# Antibody Fv design against a pyridoxamine 5'-phosphate oxidase family protein

Target, a pyridoxamine 5'-phosphate oxidase family protein (possibly one domain of it): MAKLTDEMKHMIDDGVAFIATVDHDGNPDIGPKMSIHVVDDNHIGYYERTAGQHYRNITDNGRLIVMVVDTAKKVGFRFHGPVTLHSDDDVFNKAVAFADEHGTKHPVTVPIMEITRIDSLAPGANAGKPIE

Starting Fv: VH: EVQLVQSGAEVKKPGESLKISCKGSGYPFKEFFSGWVRQMPGKGLEWMGLIFAGFGIIEYSPSFQGQVTISADKSITTAYLQWSSLKASDTAMYYCARYFFEDGTGLNSWGQGTLVTVSS VL: DIVMTQTPLSSPVTLGQPASISCRSSQSLLYEDGIYLLSWLQQRPGQPPRLLIYEASERYSGVPDRFSGSGAGTDFTLKISRVEAEDVGVYYCMQSLELPFTFGGGTKVEIK

Numbering is sequential along each chain, not by an antibody scheme. Binder residues are marked VH or VL, and unmarked residues belong to the target.

The site consists largely of loops, bordered by helices. In the starting design, CDR-H3 lies against Pro32, Lys33, Met34 and Arg49 and reaches Lys105. CDR-H1 runs from His102 to Asp13 and Asp14, CDR-H2 covers Val16, and VL meets Arg56, Gly103 and Lys105. All structures and binding effects here are computed predictions, not measurements.

## The Met34 loop and its flanks

Trial 1 is VH E102D, which, judged against the starting design, confers no real change in predicted binding. In CDR-H3, VH Glu102 rests against Lys33 and Met34, hydrogen-bonds to the Met34 backbone and forms a salt bridge with Arg49. The shorter aspartate keeps only the salt bridge, at no evident cost. The swap is not kept.

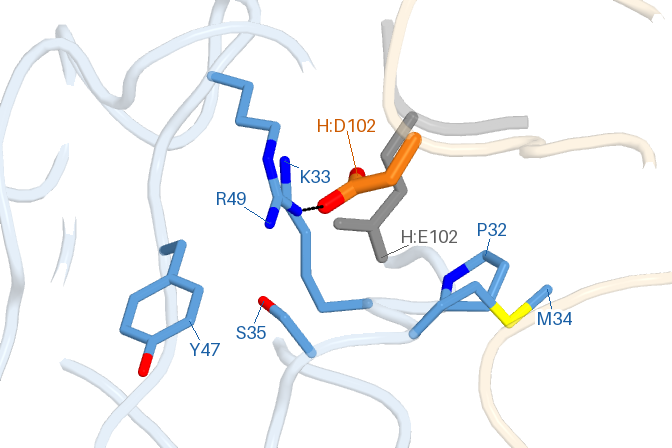
VH E102D near Lys33, Met34, Ser35 and Arg49, with the old side chain in gray, the new one in orange and target residues in blue. Here and below, any dashes link polar atoms that lie close in one sampled model; the text goes by what most predictions agree on, which may be fewer bonds.

In trial 2, the predicted effect of VL Y54L on binding is detrimental. Framework residue VL Tyr54 only grazes Lys105, yet with leucine the complex cannot be modelled reliably. So slight a contact does not explain the loss, and the tyrosine stays.

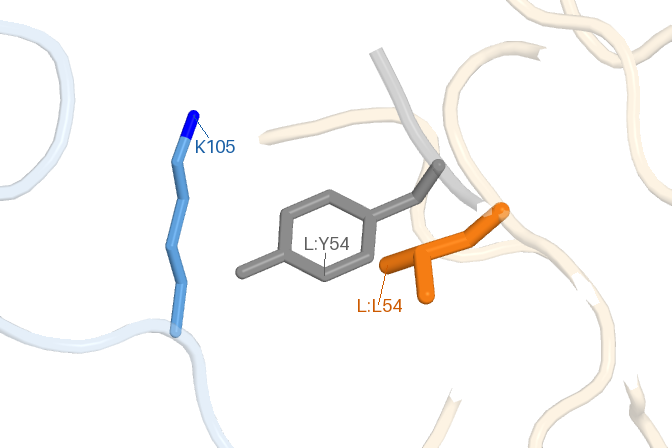
VL Y54L beside Lys105.

When trial 3 introduces VH E31K, predicted binding improves. In CDR-H1, VH Glu31 hardly reaches Met34, whereas lysine lies against it and hydrogen-bonds to the backbones of Asp13, Met34 and Ile36. Its ammonium group probably suits this acidic patch because it can donate to backbone carbonyls, as glutamate cannot. VH Lys30 also trades a bond to the Asp13 backbone for a salt bridge with Asp14, and VH Glu102 gains a bond to the Ser35 backbone. This becomes the best design so far.

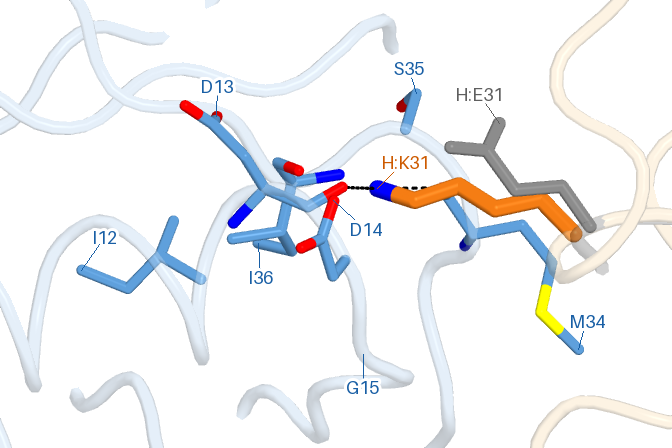
VH E31K among Asp13, Asp14, Met34 and Ile36.

Introduced into that design in trial 4, VL E58K leaves predicted affinity about the same. VL Glu58 in CDR-L2 has no lasting target contact. Lysine brings a like charge close to Lys105 with no apparent penalty, and is not carried forward.

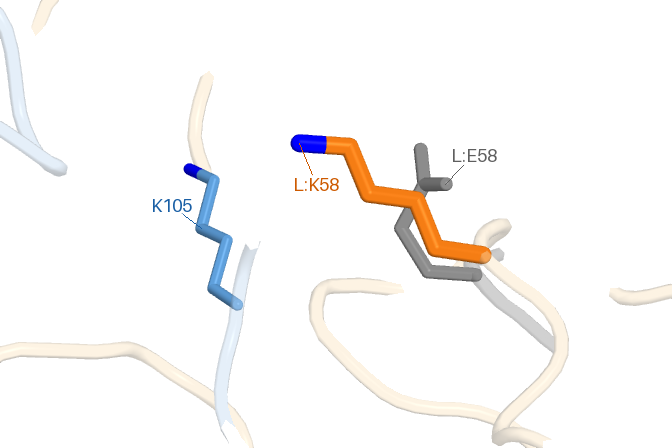
VL E58K near Lys105.

Predicted affinity following VH E102I, in trial 5, turns out far lower. Isoleucine has no polar group to reproduce the glutamate's Arg49 salt bridge or its bonds to the Met34 and Ser35 backbones. That is a likely cause, though no dependable bound structure emerges to confirm it. The swap is dropped.

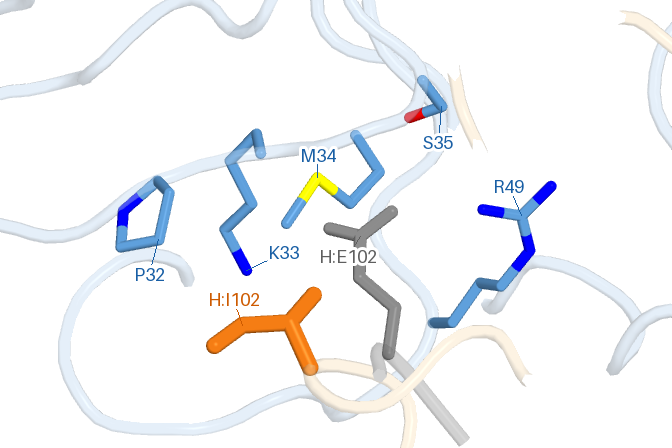
VH E102I beside Lys33, Met34, Ser35 and Arg49.

Trial 6 is VH E102D + VL D33N, which confers better predicted binding than the best design so far. This time VH Asp102 keeps the contacts with Lys33, Met34 and Ser35 but lacks the Arg49 salt bridge. In CDR-L1, VL Asp33 by now only brushes Arg56, while asparagine bonds to the Thr50 backbone and sits against Ala51. VL Glu32 also engages Thr50, and VH Asp103 meets Arg49.

Since VH E102D alone is neutral in trial 1, the asparagine may drive the gain, but the background differs and it is never tested alone. Both swaps are carried forward with VH E31K.

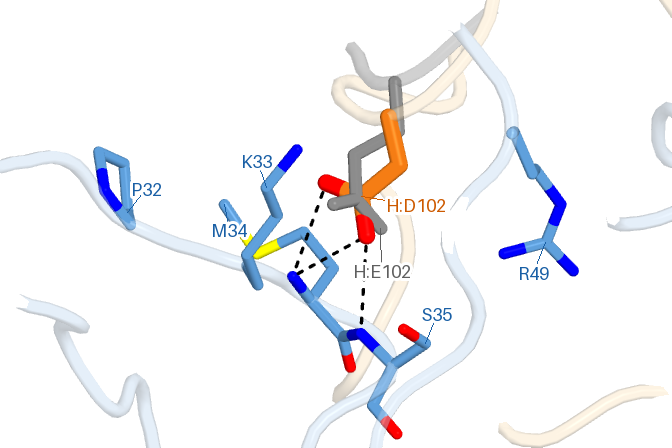
VH E102D with Pro32, Lys33, Met34, Ser35 and Arg49.

## CDR-H1, from His102 to Asp13

The computed effect of VH Y27T in trial 7 is strongly detrimental to binding. The ring of VH Tyr27 lies against His102. Threonine hydrogen-bonds to that histidine instead, but VH Val2 and VH Pro28 both lose hold of it. New polar contacts elsewhere do not compensate, suggesting that the ring organizes the packing here. The tyrosine stays.

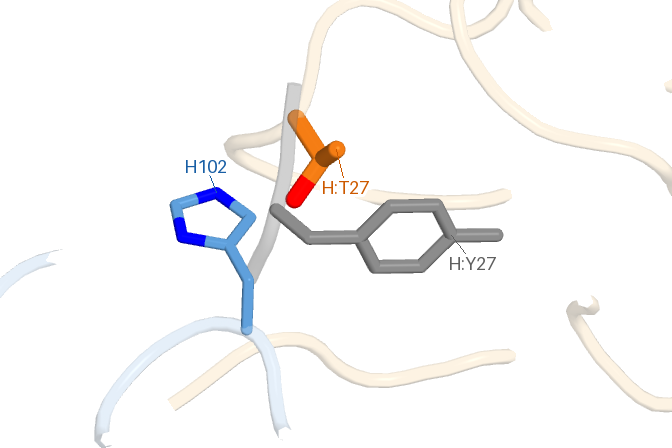
VH Y27T beside His102.

When VH K30H is introduced in trial 8, predicted binding is essentially unchanged. Histidine touches Asp14 as lysine does but forms no salt bridge, so that charge pair appears dispensable. The swap is not adopted.

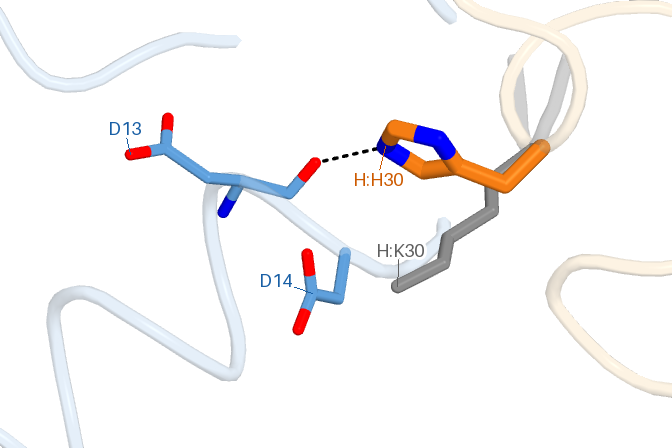
VH K30H near Asp13 and Asp14.

Introduced in trial 9, VH K31Y severely compromises predicted affinity. In the best design so far, VH Lys31 touches Asp13 and bonds to the backbones of Ile12, Gly15 and Ile36. Tyrosine instead bonds to the Asp13 backbone and leans on Met34, while VH Asp102 loses Lys33 and Ser35. A hydroxyl on a bulky ring probably cannot gather carbonyls as the flexible lysine does, and the lysine is retained.

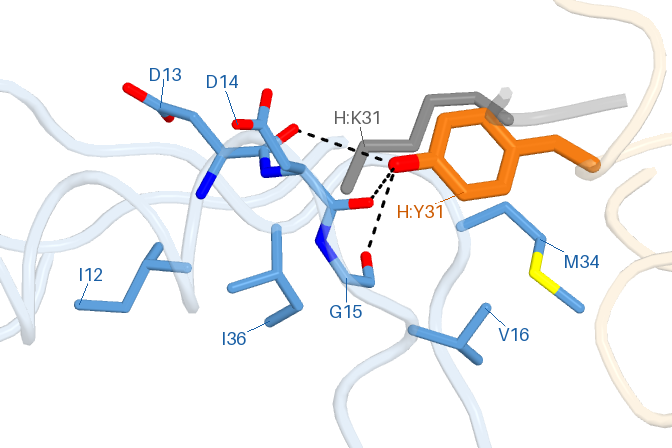
VH K31Y among Ile12, Asp13, Gly15, Met34 and Ile36.

## The Thr50 loop and the stretch from His102 to Lys105

Modelled affinity following VH F101W + VL E32N, in trial 10, turns out lower. In CDR-H3, tryptophan covers Pro32 and Met34 just as phenylalanine does. In CDR-L1, asparagine gives up the glutamate's hydrogen bond to Thr50 and its contact with Thr50 and Gly52, and VL Ile35 slips off Thr50. The lost contacts point to the VL swap, but neither swap is isolated, and neither is kept.

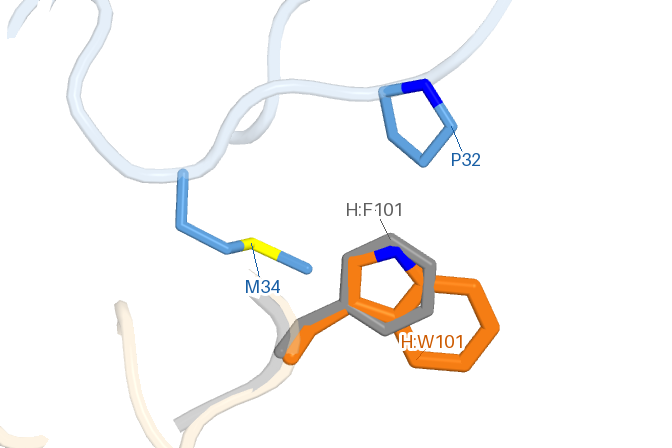
VH F101W beside Pro32 and Met34.

Judged against the best design so far, VL N33I + VL I35V in trial 11 confers diminished predicted binding. VL Ile33 loses the asparagine's hold on Thr50 and Ala51, the shorter VL Val35 no longer reaches Thr50, and VL Glu32 lets go too. CDR-L1 seems to grip this loop as a unit. The pair is discarded.

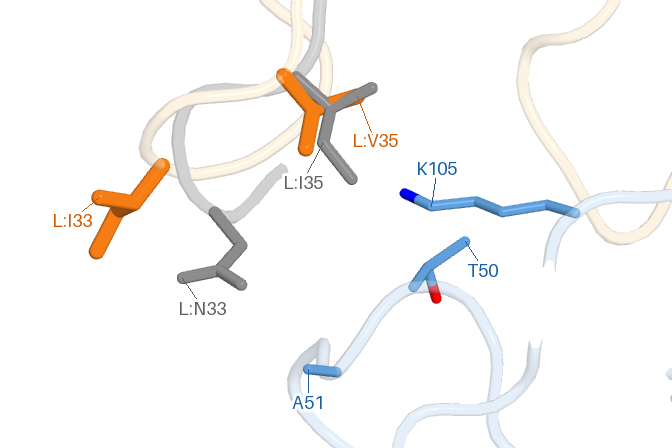
VL N33I + VL I35V with Thr50, Ala51 and Lys105.

In trial 12, VH P28G has a detrimental effect on predicted binding. VH Pro28 in CDR-H1 presses against His102, whereas glycine makes no stable contact. The lost surface, a more flexible loop, or both could be responsible. The proline stays.

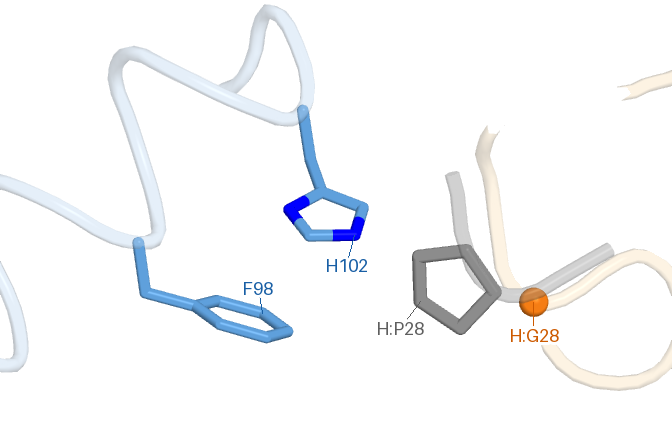
VH P28G near Phe98 and His102.

When trial 13 introduces VL I35A + VL Y54R, predicted binding is greatly weakened. Alanine forfeits the isoleucine's contact with Thr50. Arginine lies against Lys105, as VL Tyr54 now does, but sets one positive charge beside another. Hydrogen bonds from VH Arg98 to Gly103 and from VL Glu32 to Thr50 also disappear. Either swap could contribute, and both are dropped.

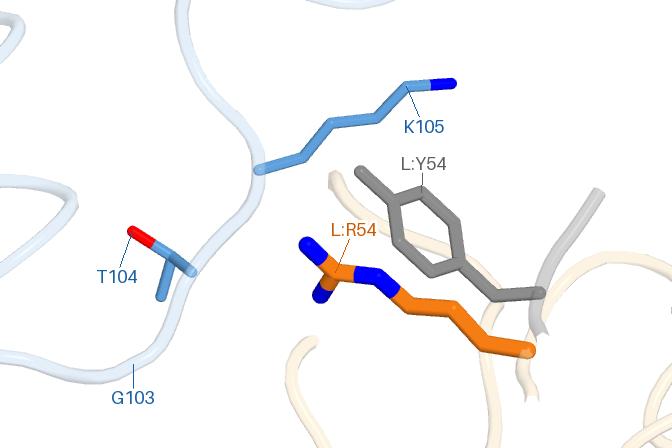
VL Y54R beside Gly103, Thr104 and Lys105.

## CDR-H3 and the surrounding loops

Introduced together in trial 14, VH D102L + VL Y31L give a much poorer predicted affinity. VH Asp102 bonds to the Met34 and Ser35 backbones, while VL Tyr31 in CDR-L1 only skims Thr50. With the two leucines, the Fv cannot be placed with confidence. The resemblance to trial 5 casts suspicion on losing the carboxylate, though the VL swap may matter too. Neither is kept.

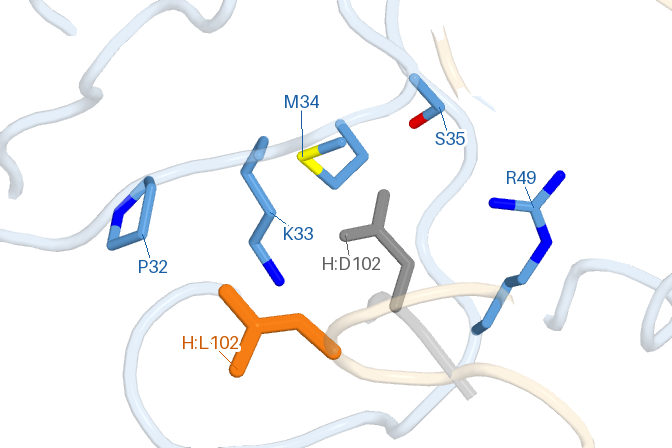
VH D102L beside Lys33, Met34, Ser35 and Arg49.

Computed affinity after VH Y27N + VL I35V, in trial 15, turns out far lower. The smaller side chains lose His102 and Thr50, respectively. CDR-H1 seems to shift, as VH Phe29 picks up His37 and Phe98 while VH Phe32 leaves Thr104. The result agrees with trials 7 and 11 but cannot be divided between the swaps. Both are discarded.

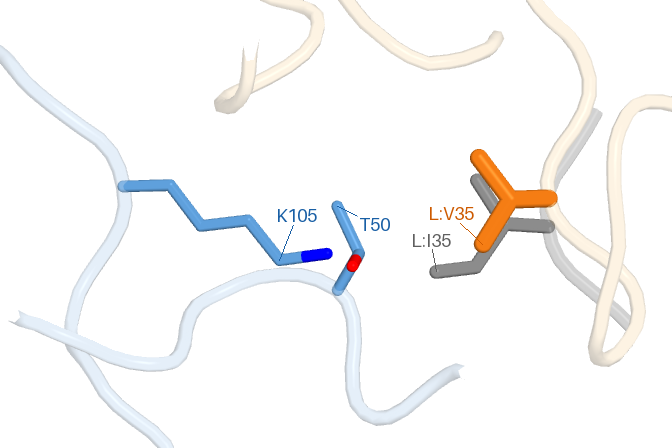
VL I35V near Thr50 and Lys105.

Against the best design so far, VH D103G in trial 16 confers sharply diminished predicted binding. VH Asp103 lies against Arg49 and Lys105 and bonds to the Lys105 backbone, while glycine makes only glancing contacts. Its neighbor VH Asp102 gains an Arg49 salt bridge but loses its bonds to Met34 and Ser35. VH Asp103 thus probably braces CDR-H3 as well as complementing two basic residues, and it stays.

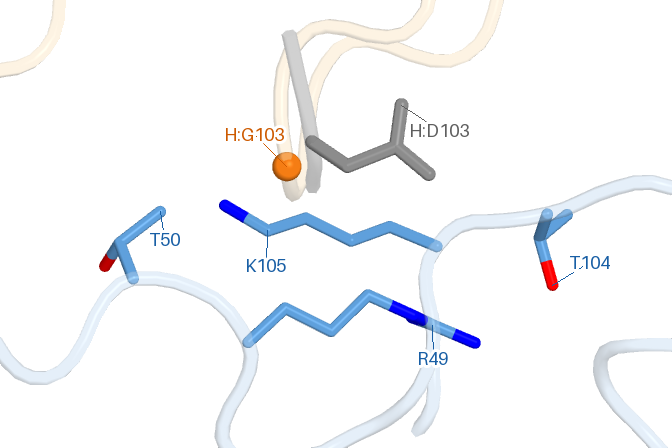
VH D103G among Arg49, Thr50, Thr104 and Lys105.

The predicted effect of VH S34T + VH F55L on binding, in trial 17, is neutral. Neither serine nor threonine at VH position 34 in CDR-H1 holds a target contact. In CDR-H2, leucine covers Val16 as phenylalanine does, so an aromatic ring seems unnecessary there. The pair is not adopted.

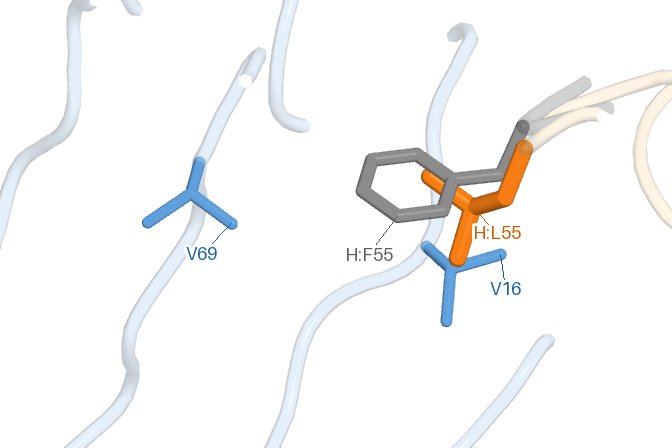
VH F55L near Val16 and Val69.

## The whole interface

The best design overall comes from trial 6 and carries VH E31K + VH E102D + VL D33N. It is predicted to bind far better than the starting Fv, with moderate confidence in the modelled interface.

Final Fv: VH: EVQLVQSGAEVKKPGESLKISCKGSGYPFKKFFSGWVRQMPGKGLEWMGLIFAGFGIIEYSPSFQGQVTISADKSITTAYLQWSSLKASDTAMYYCARYFFDDGTGLNSWGQGTLVTVSS VL: DIVMTQTPLSSPVTLGQPASISCRSSQSLLYENGIYLLSWLQQRPGQPPRLLIYEASERYSGVPDRFSGSGAGTDFTLKISRVEAEDVGVYYCMQSLELPFTFGGGTKVEIK

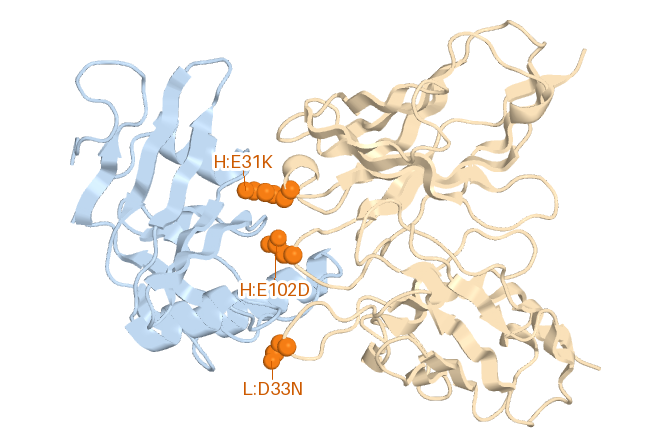
The final complex, with the target in pale blue, the binder in pale orange and the side chains that differ from the start as orange spheres.

At the center, the predictions favor acidic side chains: aspartate or glutamate at VH 102 for the Met34 loop, and aspartate at VH 103 between Arg49 and Lys105. In CDR-H1 they favor lysine at VH 31, donating to the backbone around Asp13 and Ile36, and the rings of VH Tyr27 and VH Pro28 against His102. VL Tyr54 is preferred beside Lys105. The Thr50 loop appears best served by polar VL Glu32 and VL Asn33 with the bulk of VL Ile35, although that evidence comes from paired swaps.

VH 30, VH 34, VH 55 and VL 58 tolerate the swaps tried, without gain. The predictions argue against aliphatic side chains at VH 102, glutamate or tyrosine at VH 31, small polar residues at VH 27, glycine at VH 28 or VH 103, and changes that loosen CDR-L1 from Thr50.